# A minibinder against phosphoribosylglycinamide formyltransferase

The target, phosphoribosylglycinamide formyltransferase: MKKIVILASGNGTNAQAIIDRYNSSNEVQISLILSNKPQAYVLERARLAGIPAMSFNRYAFAKAGQIQSILNQEQPDLIVLAGFLWKIPSFLIEDHPNKIINIHPALLPQYGGKGMYGMNVHRSVIENKEQKSGITIHYVNENYDEGAIIKQATCQIDQNDTAEDLASKIHQLEHEYYPTVIAELLK

The starting binder, 93 residues long: MADEISPNEIETLKRFLKAARERKDRKQSVEAQVAVLLVRLARLPGITPEDVRRFKKDPDSEDFEEERKILKRYLGVSDSYIEEVFEEYKRLQ

The site centres on a target strand, A53 to S55, and a helix carrying Q66, I70, Q73 and E74. Binder helix 1 lies against the strand and reaches target R47, helix 2 meets target Q66, and helix 3 touches target Y59.

All structures and binding outcomes here are a model's predictions, and none comes from an experiment. Each design makes substitutions in the baseline, the best binder so far, and is compared with it.

## Around target R47 and the rim of the site

What happens with N to W at position 8, T to L at position 12 and P to K at position 49? The design is less likely to bind, by the model, so the start remains the baseline. Originally, binder N8 and T12 hydrogen-bond to the target backbone at I51 and A53, and binder P49 rests on target Y59. Leucine cannot make threonine's side-chain bond, which may matter, but the variant has no reliable placement to show which substitution is responsible.

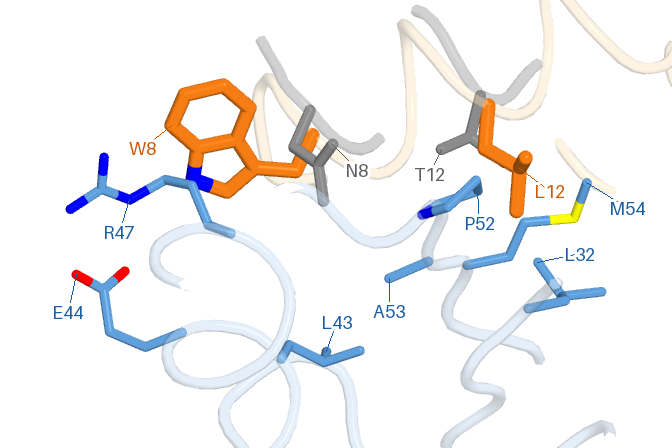
N to W at position 8 and T to L at position 12, laid onto the baseline pose near target R47 and A53, with old side chains gray, new ones orange and target residues blue. Each close-up shows one of several predicted models, with close polar atoms joined by dashes; the discussion ignores those that don't recur across predictions.

How does N to H at position 8 fare alongside A to T at position 32? The model finds this design far more likely to bind, and both substitutions enter the baseline. Like asparagine, H8 lies against target R47 and bonds to the backbone of I51. Where A32 only grazed target S69 and Q73, the larger T32 packs against Q73, which also gains a hydrogen bond to the backbone of binder A20. A closer fit there may help, though neither substitution is tested alone.

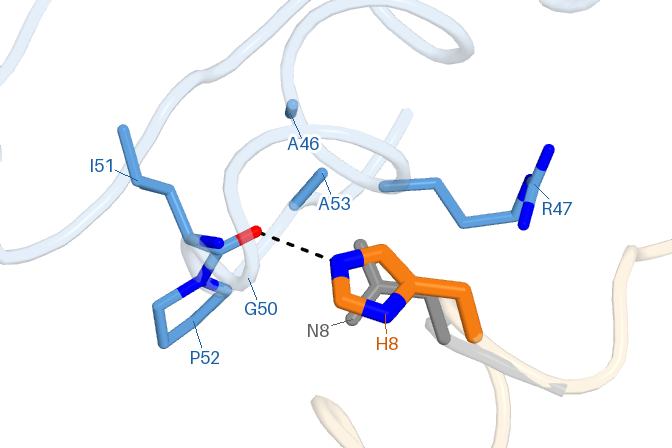
N to H at position 8, beside target R47 and I51.

## The centre of the site and target Q73

What does V to W at position 39 do? It makes binding far less likely, by the model, and is set aside. Valine touches target Q66, whereas tryptophan spreads across L34, M54, S55, F56, Q66, I67 and I70 and bonds to the S55 backbone. Meanwhile, binder F16 and A20 lose their backbone bonds to target Q73. The bulky ring may disturb the surrounding fit despite its added contacts.

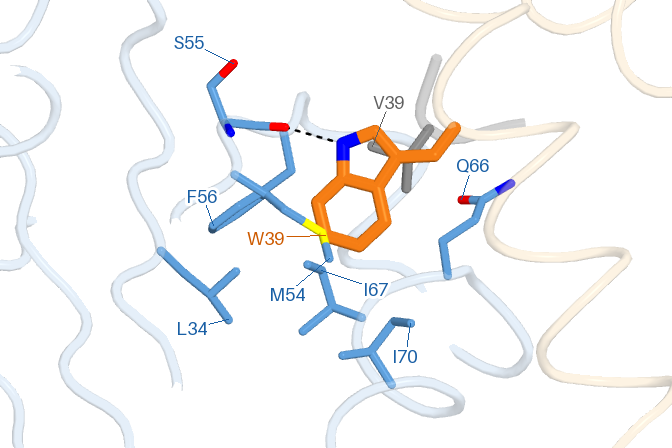
V to W at position 39, among target M54, F56, Q66 and I70.

And E to S at position 9? By the model, this design is far less likely to bind, so glutamate stays. Binder E9 lies along target M54 and hydrogen-bonds to both the backbone and side chain of S55. The variant cannot be placed with confidence, but serine is plausibly too short to make those bonds.

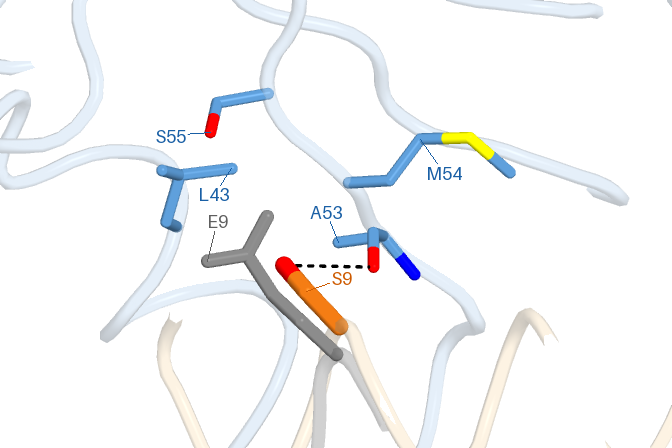
E to S at position 9, near target M54 and S55.

What follows from A to T at position 20? Predicted binding becomes far less likely, and the baseline keeps alanine. The backbone of A20 bonds to target Q73, which T20 hardly touches. Binder F16 also loses its bond to Q73, while binder Q28 gains one to the backbone of target N72. The branched side chain may prevent a close approach.

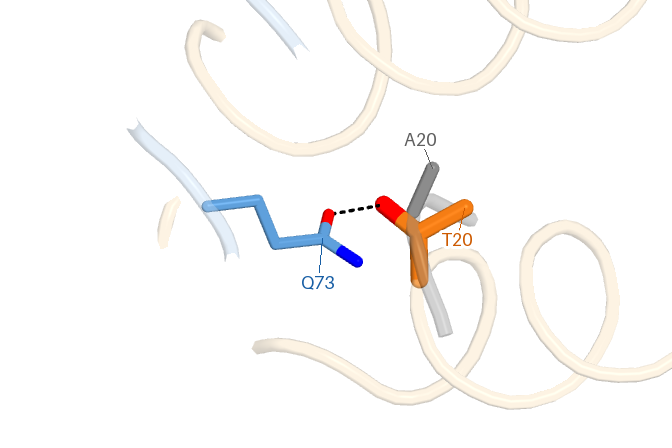
A to T at position 20, next to target Q73.

How about T to Q at position 32? The model rates it far less likely to bind, and threonine is retained. Either side chain packs against target Q73, but with glutamine, binder A20 loses its backbone bond to that residue. So modest a change does not explain the size of the drop.

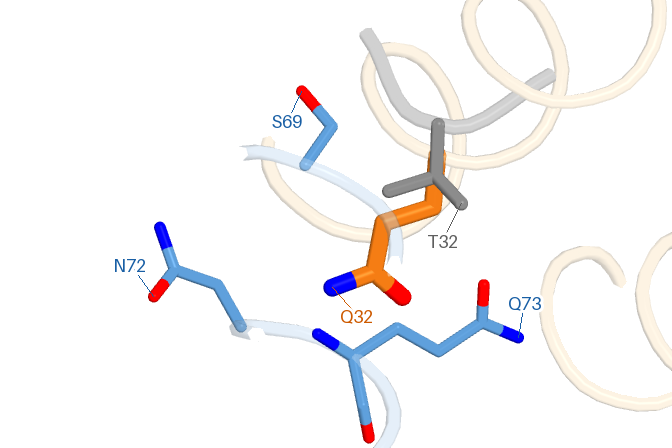
T to Q at position 32, with target S69, N72 and Q73.

## The target strand and its flanks

What comes of T to Y at position 12 with F to I at position 16? The pair is far less likely to bind, by the model, and is dropped. Y12 trades threonine's bond to the backbone of target A53 for one to E74. F16 lies against target L32, M54, I70 and E74, whereas I16 meets only Q73. Binder H8 and E9 also lose their bonds to the target backbone, suggesting that helix 1 shifts.

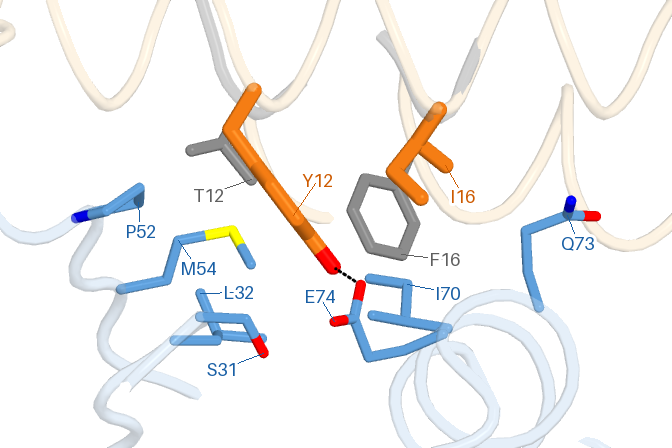
T to Y at position 12 and F to I at position 16, with the old binder laid onto the new pose near target L32, M54, Q73 and E74.

Does D to L at position 3, with R to I at position 43, change the prediction? The design is about as likely to bind as the baseline, which stands. D3 has no steady contact, and L3 just brushes target Q39. I43 rests on target F56, replacing arginine's contact with P38 and bond to S55. The backbone bonds from binder F16 and A20 to target Q73 vanish here too, so their loss alone probably does not explain the earlier drops.

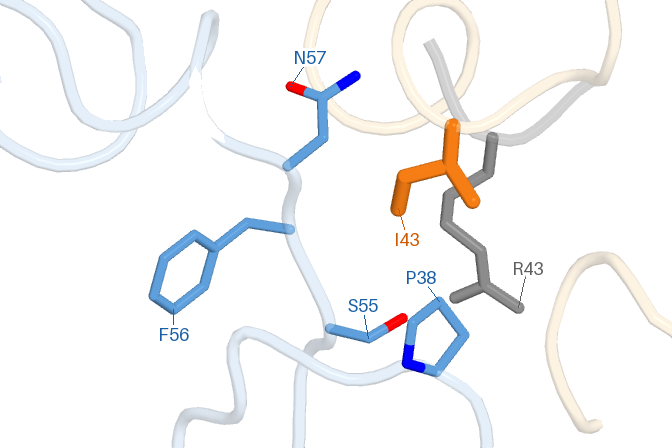
R to I at position 43, near target P38, S55 and F56.

What about E to N at position 9 with R to W at position 53? Binding is far less likely in the model, and neither is kept. N9 still touches target M54 but lacks glutamate's bonds to S55, and binder R43 loses its own bond there. W53 gives up arginine's faint contact with target Y59. Together with the serine variant, this suggests that position 9 needs glutamate's reach or charge.

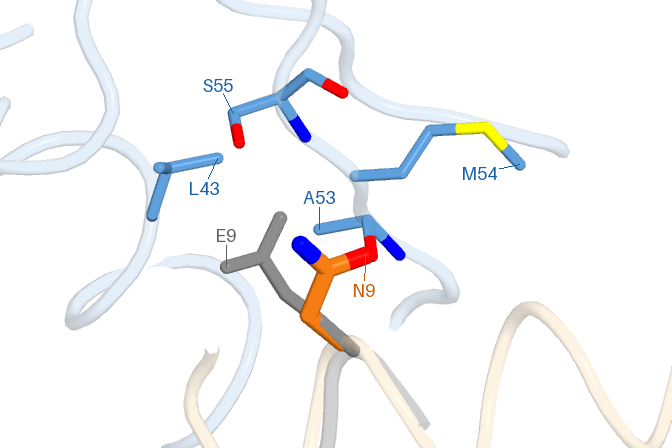
E to N at position 9, beside target M54 and S55.

Where do T to W at position 12 and L to I at position 38 lead? The model makes this design far less likely to bind, leaving the baseline unchanged. Binder T12 fits against target P52, A53 and M54, and binder L38 against target Q66. Tryptophan may be too large for threonine's place, though there is no dependable pose to check.

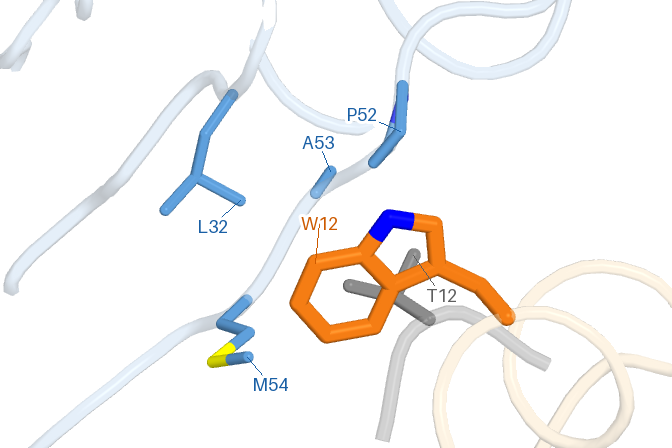
T to W at position 12, laid onto the baseline pose by target P52, A53 and M54.

How does a design fare with T to I at position 12, E to Q at position 31 and R to K at position 53? It is far less likely to bind, by the model, and is discarded. Binder E31 and R53 only skim target S69 and Y59, respectively. Isoleucine keeps threonine's branching but lacks the hydroxyl that bonds to target A53. That is a plausible cause, but the new contacts are uncertain.

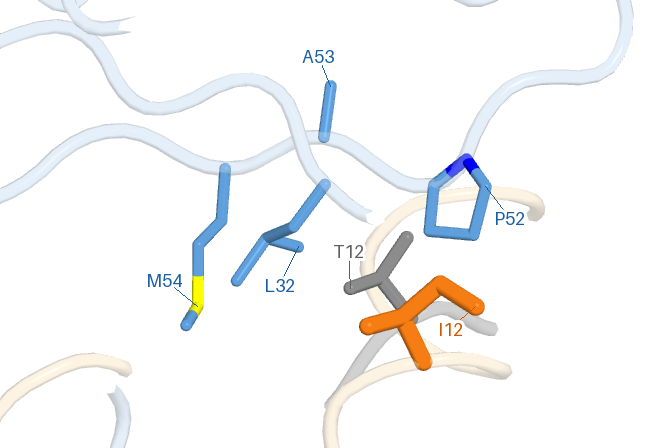
T to I at position 12, near target P52, A53 and M54.

What results from L to D at position 13, R to H at position 23 and A to H at position 35? Modelled binding is far less likely, and the baseline holds. Binder L13 packs against target M54, R23 engages target N72 and Q73, and A35 sits against target Q66. A charge beside methionine or a ring in alanine's space could each be costly, but no trustworthy pose emerges to separate them.

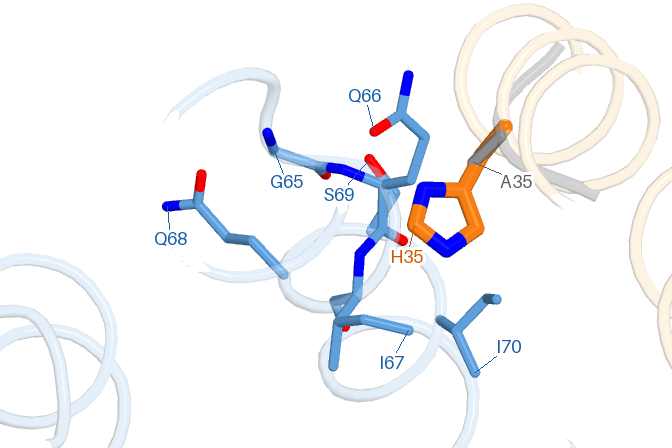
A to H at position 35, laid onto the baseline pose near target Q66 and S69.

## Target Y59 and the loop around P52

What is the effect of R to E at position 53? The design is more likely to bind, by the model, and becomes the baseline. Arginine scarcely reaches target Y59, while glutamate both packs against it and hydrogen-bonds to it. A carboxylate is a good acceptor for a tyrosine hydroxyl, which probably explains the gain.

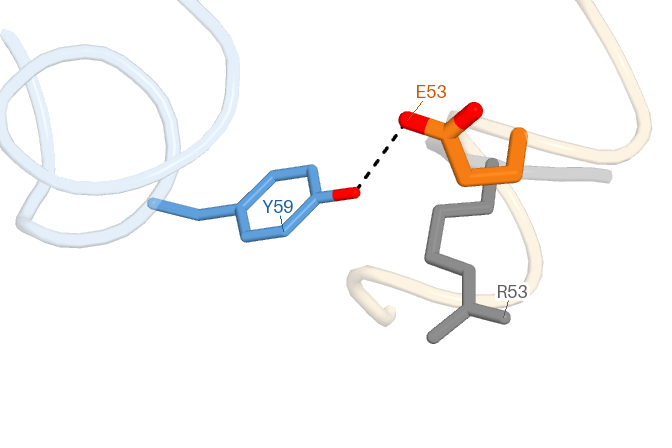
R to E at position 53, beside target Y59.

What if H to F at position 8, A to G at position 42 and R to Q at position 43 come together? The model judges binding more likely, and all three are carried forward. F8 gives up histidine's bond to target I51 but spreads over A46, R47 and G50 through A53, a surface that seems to suit a nonpolar ring. G42 keeps alanine's backbone bond to target N57. Q43 bonds to the backbone of target S55, whereas arginine bonded to its side chain and touched P38. The gain cannot be assigned to any one substitution.

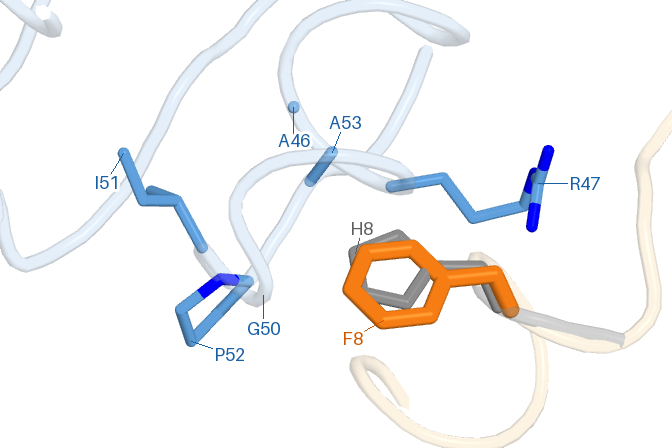
H to F at position 8, with target A46, R47, I51 and P52.

What happens with T to S at position 12, F to Y at position 16 and A to K at position 19? This design is less likely to bind, by the model, and is not adopted. S12 retains the bond to target A53 but loses contact with M54. Y16 adds bonds to target E74 and the S31 backbone while losing the one to Q73. Where A19 grazed target Q73, K19 forms a salt bridge with E74 but approaches the target's like-charged K3. Lost packing and repulsion may outweigh the new bonds.

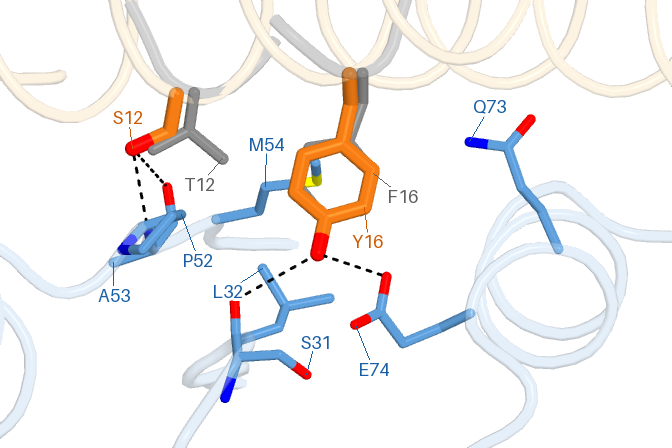
F to Y at position 16 and T to S at position 12, near target S31, A53, M54 and E74.

## The whole interface

The best design overall carries F8, T32, G42, Q43 and E53, and by the model it is far more likely to bind than the start.

Its sequence: MADEISPFEIETLKRFLKAARERKDRKQSVETQVAVLLVRLGQLPGITPEDVERFKKDPDSEDFEEERKILKRYLGVSDSYIEEVFEEYKRLQ

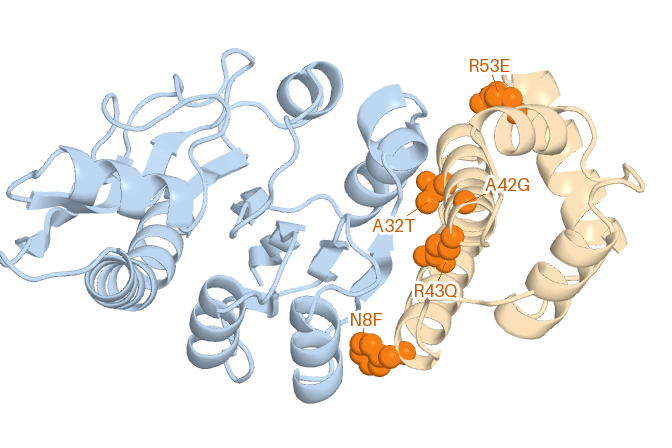
The final complex, with the target pale blue, the binder pale orange and side chains that differ from the start as orange spheres.

The predictions favor a binder whose helix 1 pairs hydrogen bonds with nonpolar packing. That means glutamate at position 9 for target S55, threonine at 12 for the backbone of target A53, and leucine at 13 and phenylalanine at 16 around target M54. At the rim, they favor phenylalanine at 8 near target R47 and P52, alanine at 20 and threonine at 32 beside target Q73, and glutamate at 53 for target Y59. The preferences at 8, 12, 13 and 16 rest on combined substitutions and are less certain, while position 43 appears tolerant.

The predictions disfavor shortening binder E9, replacing T12, or adding bulk at positions 20, 32 and 39, even when the larger side chain touches more of the target.